The target was a putative PLATZ family transcription repressor from Medicago truncatula.

Target sequence: MMCVPWLVNLLAITSFFATCEAHPNKSRNERNKFCLDCNENPLCESCIESRHKDHLVIQIRRSSYNEVVKTTEIYKHVDLLGIQTYVINSSSVVYLNKRAHAQSKRFDLEKIGHSRDSFCKRCDIYLMDSTYFCSLACKVNLWSQSHFFLYNISMILGLDFVQKNFT

Starting minibinder sequence: NKKGEKLSDKEILEYLEEFAYSVFPDDKKDDKAIEKAAKRLKEGIDPKTGKQKKLISATEKLLKGLKSEKEKKIYKKFIKELKNAN

Structure prediction before any mutation:
Amino acid sequence: MMCVPWLVNLLAITSFFATCEAHPNKSRNERNKFCLDCNENPLCESCIESRHKDHLVIQIRRSSYNEVVKTTEIYKHVDLLGIQTYVINSSSVVYLNKRAHAQSKRFDLEKIGHSRDSFCKRCDIYLMDSTYFCSLACKVNLWSQSHFFLYNISMILGLDFVQKNFT
Amino acid sequence: NKKGEKLSDKEILEYLEEFAYSVFPDDKKDDKAIEKAAKRLKEGIDPKTGKQKKLISATEKLLKGLKSEKEKKIYKKFIKELKNAN
Repeated sequence: MMCVPWLVNLLAITSFFATCEAHPNKSRNERNKFCLDCNENPLCESCIESRHKDHLVIQIRRSSYNEVVKTTEIYKHVDLLGIQTYVINSSSVVYLNKRAHAQSKRFDLEKIGHSRDSFCKRCDIYLMDSTYFCSLACKVNLWSQSHFFLYNISMILGLDFVQKNFT
Repeated sequence: NKKGEKLSDKEILEYLEEFAYSVFPDDKKDDKAIEKAAKRLKEGIDPKTGKQKKLISATEKLLKGLKSEKEKKIYKKFIKELKNAN
């Protein structure tokens, strides 16, 4: 993988927001925390307090069937350049993955004069700003495309390519 | 690179890196970036090394395994420009 393992795992998780089995009777037992240091399945608040108190932890929020993270929580760990931000509950967030019901009729929108910069470079959903990616996952995917090309071509041509980290 | 001098392996890699990082992270289908990189490589790679033919064939092989139509279009344009006589 050309990016850090915890980011790849985070973006693949589908089990956020389930009730924590270790804390079934706590009032805040929804598993909406991710520990970057442990890179494990999602955790509830009580799990963080008991075993992850001094660890790097972010909170994942649900927005209409999608997962988001506040930019103020993730920006120290991931380069957000070019990723579309959104405002939810007065906070700036980014989506982990592309939105399930995002506008995908690129043909119609392009007819009304929008620039090509108005669409996600990886998945073609509409972007409101002059950004390049709708989500963390789309940026990670395209960055991997650059290094896939470079690594394979370099191997065949006998060139000494040194991969760069995504962070 | 001076006119008439062929590219070293390091310079070939630098042009490939410039191409990949300018096109894939921002794949607006910037045809000028693709054309510029292909022209530099086509003119600069010593034909005696066979590396230009290897570059074309390797890129074609990678193209066959791609799933993304946007990514495929980048590879196809790059291959086309590398093959152009100019």

All structures and binding outcomes described here were predicted by computation, and none was measured in an assay.

Candidate 1 combined T59V and E71A and was predicted to diminish binding sharply. The binder's T59, in helix 3, had only grazed the target's F149 and I153, whereas E71, in helix 4, had packed against and hydrogen-bonded to the target's Q145. Alanine cannot make that side-chain bond, but no reliable pose emerged and the two effects could not be separated. The starting design remained the incumbent, the best design so far.

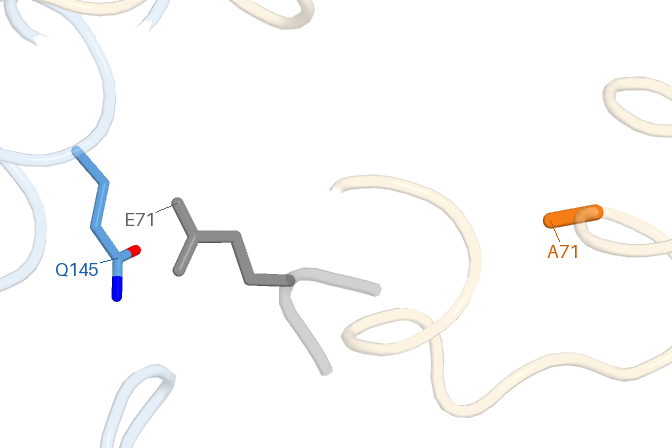
E71A near the target's Q145, with the variant laid onto the earlier pose, the old side chain gray, the new one orange and target residues blue. Here and below, any dashes link polar atoms that lie close in one sampled model; the discussion ignores those that don't recur across predictions.

Candidate 2, K54M in helix 3, was expected to bind about as well as the incumbent. Lysine had made marginal contact with the target's I156 and L157, and methionine packed on both, as suits a nonpolar side chain. The hydrogen bond from the binder's E71 to the target's Q145 disappeared, however, possibly offsetting the gain. The substitution was not kept.

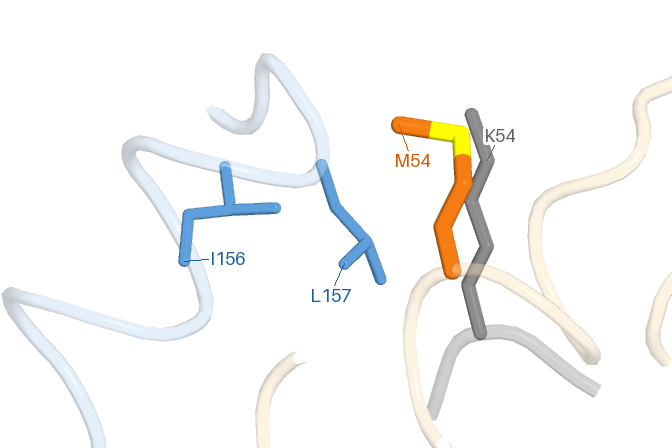
K54M beside the target's I156 and L157.

With L13E, candidate 3 was expected to be a much weaker binder and was discarded. The leucine, in helix 1, had rested on the target's L159 and F161. The variant had no dependable pose, plausibly because a carboxylate is costly to bury against such hydrophobic residues.

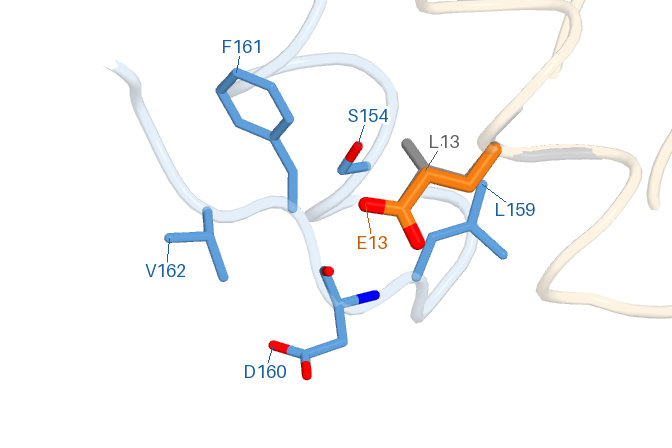
L13E near the target's L159 and F161, with the variant laid onto the earlier pose.

Candidate 4 carried A33V in helix 2 and left predicted binding essentially unchanged. Neither side chain touched the target consistently. Elsewhere, the binder's P25 gained packing on the target's R122 and L142, while K70 lost its salt bridge to the target's D124 and E71 its hydrogen bond to Q145. The incumbent stood.

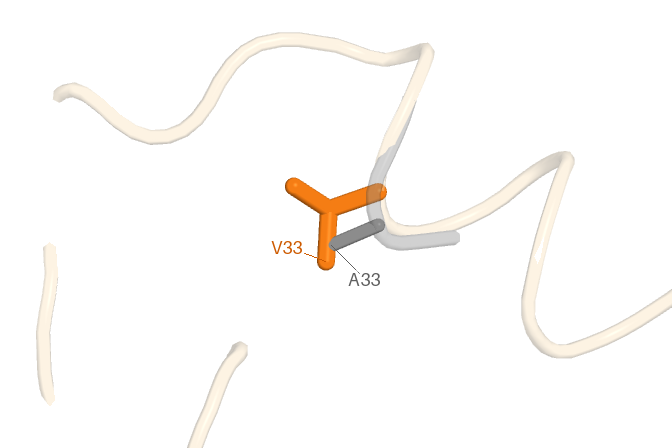
A33V, with the old binder laid onto the new pose and no target residue close enough to draw.

D9F and K28I, paired in candidate 5, were predicted to diminish binding greatly. The binder's D9, in helix 1, had packed on the target's L159, and K28, in helix 2, had brushed the target's K121. Although phenylalanine might seem a natural partner for leucine, the variant could not be placed with confidence. The old contacts did not explain the loss or show which substitution caused it, and both were dropped.

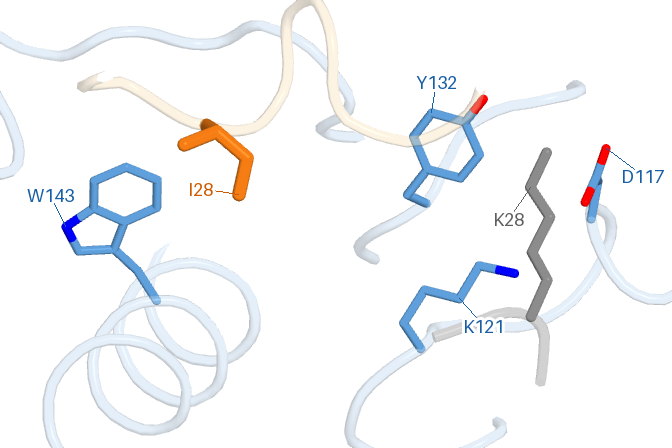
K28I near the target's D117, K121, Y132 and W143, with the variant laid onto the earlier pose.

Candidate 6, F78N, was expected to be a far weaker binder and was rejected. The helix 4 phenylalanine had packed on the target's F149, as had the binder's L16, F19, F24 and Y75. No reliable pose was found with asparagine. A small polar amide may have disrupted this hydrophobic cluster, the binder's own packing, or both.

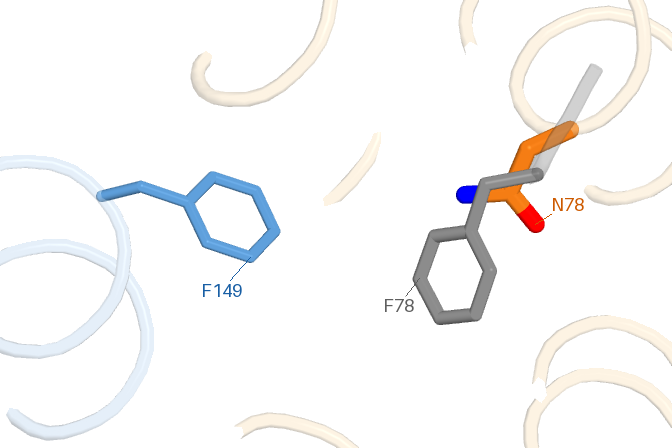
F78N beside the target's F149.

For candidate 7, which joined F24Q in helix 1 with K51I in helix 3, little change in binding was predicted. F24 had packed on the target's Q145, S146 and F149, whereas glutamine only skimmed K121 and Y132. At binder position 51, isoleucine turned a glancing contact with the target's L157 into packing. The binder's E17 gained a salt bridge to the target's K164, and V23 and P25 settled on the target's F133 and Y132, respectively. These gains may have balanced the losses, which included the E71 hydrogen bond and the F78 packing. Neither substitution was retained.

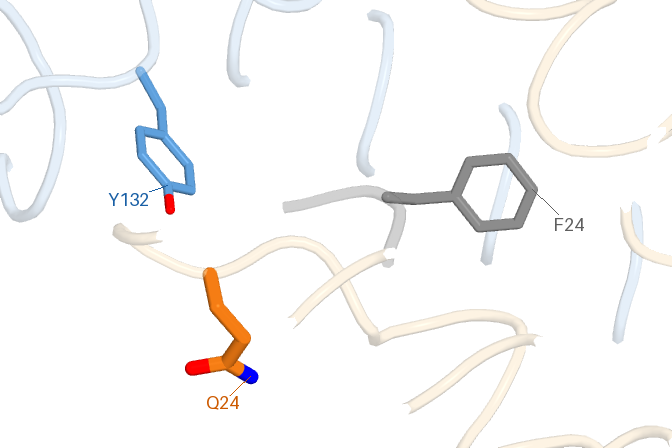
F24Q near the target's Y132, with the old binder laid onto the new pose.

Candidate 8, F24N alone, was predicted neither to boost nor to diminish binding appreciably. Asparagine gave up the ring's packing and made only slight contact with the target's K121. The binder's L16, V23 and K54 gained contacts with the target's I153, L142 and I156, respectively, while L55, E71 and F78 each lost one. Tolerance of two polar replacements suggested that the ring was dispensable in this background. The incumbent was unchanged.

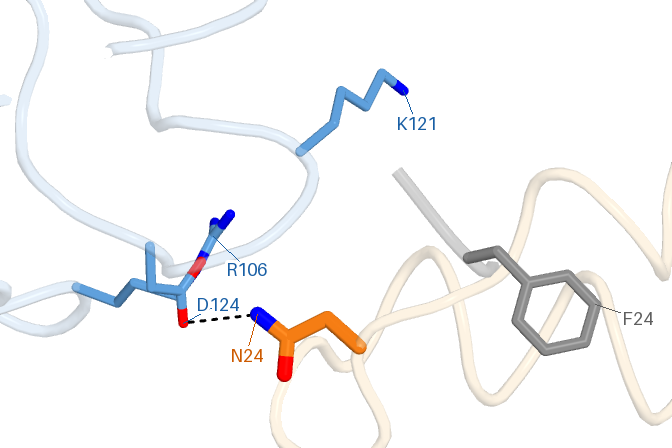
F24N near the target's R106, K121 and D124, with the old binder laid onto the new pose.

Candidate 9 introduced P25L and K70R, which together were predicted to boost binding substantially. P25, in the loop after helix 1, had touched the target only lightly, whereas L25 formed a backbone hydrogen bond to the target's K121. Replacing proline frees a backbone amide and relaxes the loop, either of which may have helped. In helix 4, K70 had hydrogen-bonded to the backbone of the target's C120 and K121 and formed a salt bridge with D124. R70 instead packed on K121, despite their like charges.

The binder's F24 also moved from the target's Q145, S146 and F149 to F133, while L16 and V23 gained packing on I153 and L142. The benefit could have come from this rearrangement and could not be assigned to either substitution alone. Both were carried forward in the new incumbent.

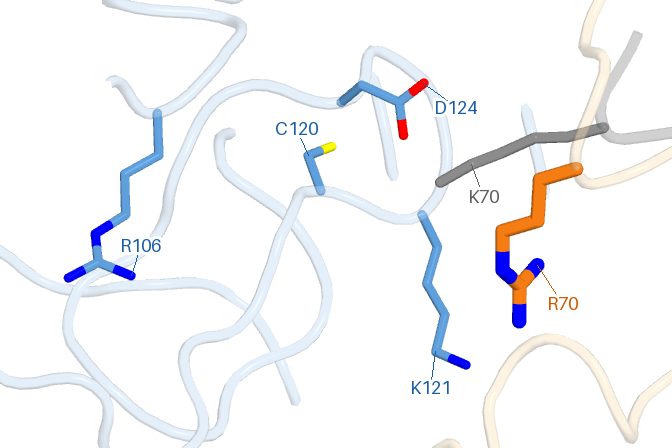
K70R among the target's R106, C120, K121 and D124.

A20G and K54G made candidate 10 a much weaker binder in the predictions. The binder's A20, in helix 1, had nestled against the target's S146, F149 and L150, with a backbone hydrogen bond to S146. In this incumbent, K54 had packed on the target's I156. The variant gave no trustworthy pose. Glycine removes side-chain packing and tends to destabilize helices, so either substitution could have contributed, and neither was kept.

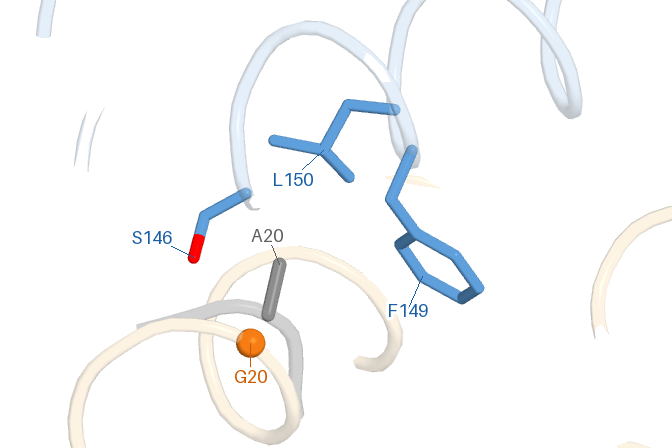
A20G beside the target's S146, F149 and L150.

Candidate 11, F78M, was predicted to diminish binding severely and was set aside. By then F78 only grazed the target's F149, and methionine did the same, although the binder's Y75 lost its hydrogen bond to the target's Q145. Direct contact therefore explained little. Since both polar and nonpolar replacements had fared badly, the ring may have been supporting the binder's fold or the placement of helix 4.

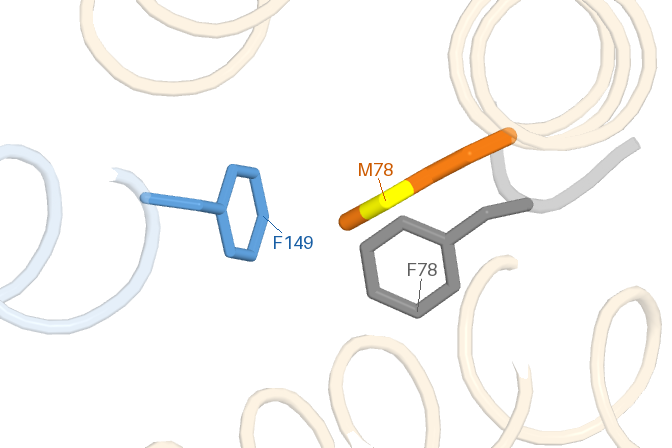
F78M beside the target's F149.

Candidate 12 placed I45S in a binder loop and was expected to be a far weaker binder. Neither residue had a stable contact with the target. Yet the binder's L16 and V23 lost their packing on the target's I153 and L142, and A20 lost its hydrogen bond to S146, even as L55 and A58 gained contacts with L157 and I156. Isoleucine may have helped hold the helices in register from within the binder, and it was retained.

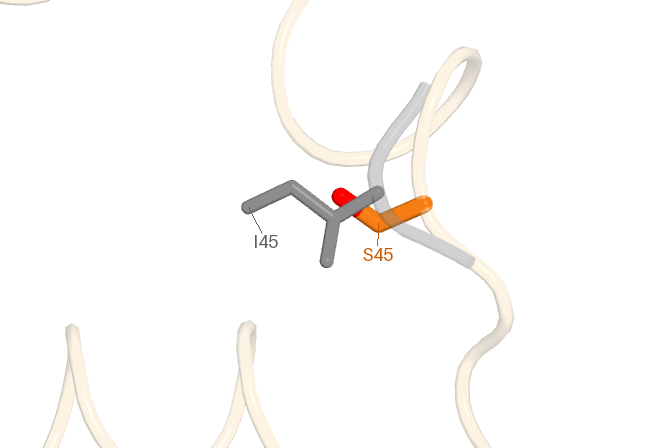
I45S, with the old binder laid onto the new pose and no target residue close enough to draw.

Weaker binding was predicted for candidate 13, E17F in helix 1. Glutamate had packed on the target's L150. Phenylalanine kept that contact and reached F166, and the binder's L13 gained packing on the target's L159. However, A20 lost contact with the target's F149, and Y21 with W143 and S146. The bulky ring may have unseated the next turn of the helix, and it was not adopted.

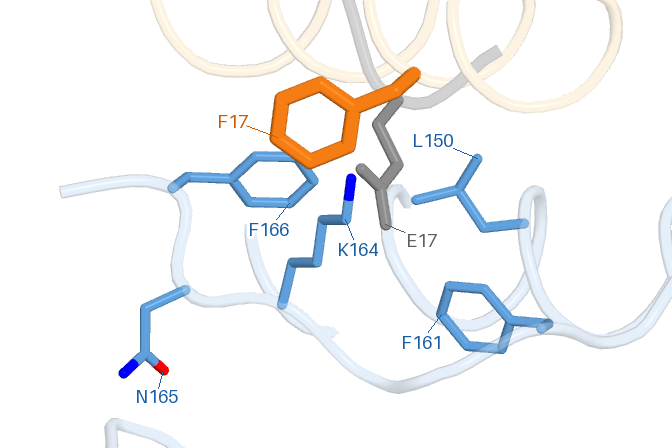
E17F near the target's L150, F161 and F166.

Candidate 14 carried T59V alone and was expected to be a weaker binder than the incumbent. Threonine and the similarly shaped valine both packed on the target's F149, and the binder's L55 even gained a contact with the target's L157. The contacts did not account for the decline. T59V might thus have contributed to the loss in candidate 1, though the background differed. Threonine stayed.

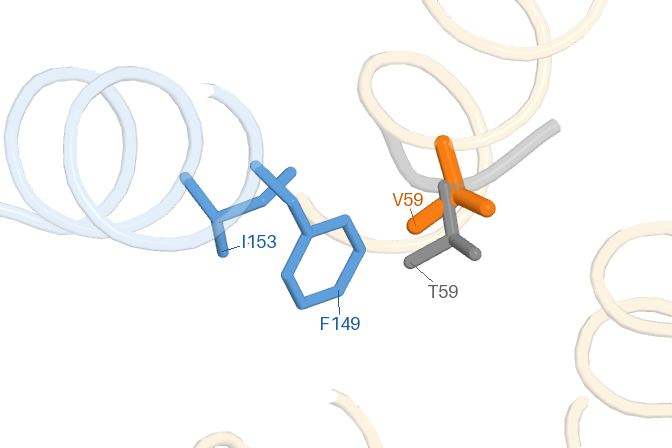
T59V beside the target's F149 and I153.

D30N, in helix 2 of candidate 15, was predicted to boost binding. Neither residue held a steady contact with the target, so the effect was presumably indirect. The nearby binder residue D26 gained a hydrogen bond to the target's Y132 and packed on D117, despite the like charge. Meanwhile, the binder's D27 lost a salt bridge to the target's K121, and Y21 lost contact with W143. Removing a negative charge may have let this acidic stretch approach D117 more easily. The candidate became the incumbent.

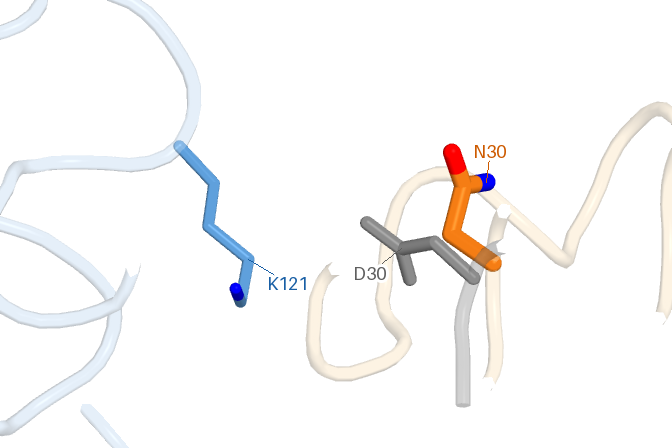
D30N with the target's K121.

Candidate 15 was the best design overall. With P25L, D30N and K70R, it had a confidently modelled interface and was expected to be a much stronger binder than the starting design.

Final sequence: NKKGEKLSDKEILEYLEEFAYSVFLDDKKNDKAIEKAAKRLKEGIDPKTGKQKKLISATEKLLKGLKSEREKKIYKKFIKELKNAN

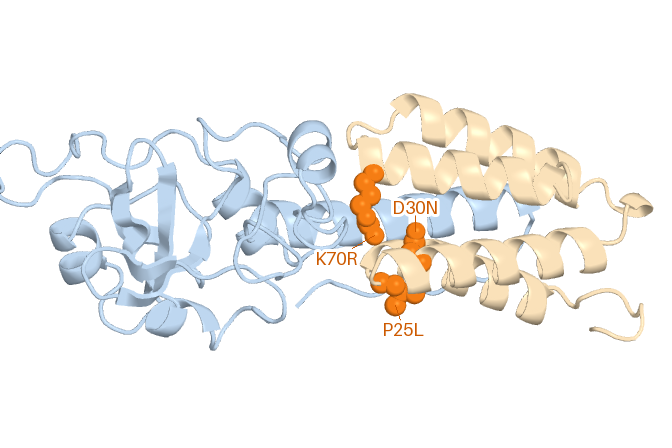
The final complex, with the target pale blue, the binder pale orange and side chains that differ from the start shown as orange spheres.

Overall, the predictions favored hydrophobic coverage of the target's helical face around F149, L150 and I153, supplied by the binder's L16, F19, A20, L55, L62 and Y75, with I12 and L13 extending it to the target's L159 and F161. The binder's Y21 and Y75 added hydrogen bonds to the target's H147 and Q145. At the charged edge, the preferred design combined L25 and R70 against the target's K121 with salt bridges from D27 to the target's R116 and from E71 to R122. It also had neutral asparagine at binder position 30.

The predictions also favored keeping F78, I45 and T59, although their target contacts did not explain their importance. They disfavored an acidic residue at binder position 13, an aromatic ring at 17, and glycines at 20 and 54 together. Added hydrophobic contact at binder positions 17, 51 or 54 brought no predicted gain in the variants tried.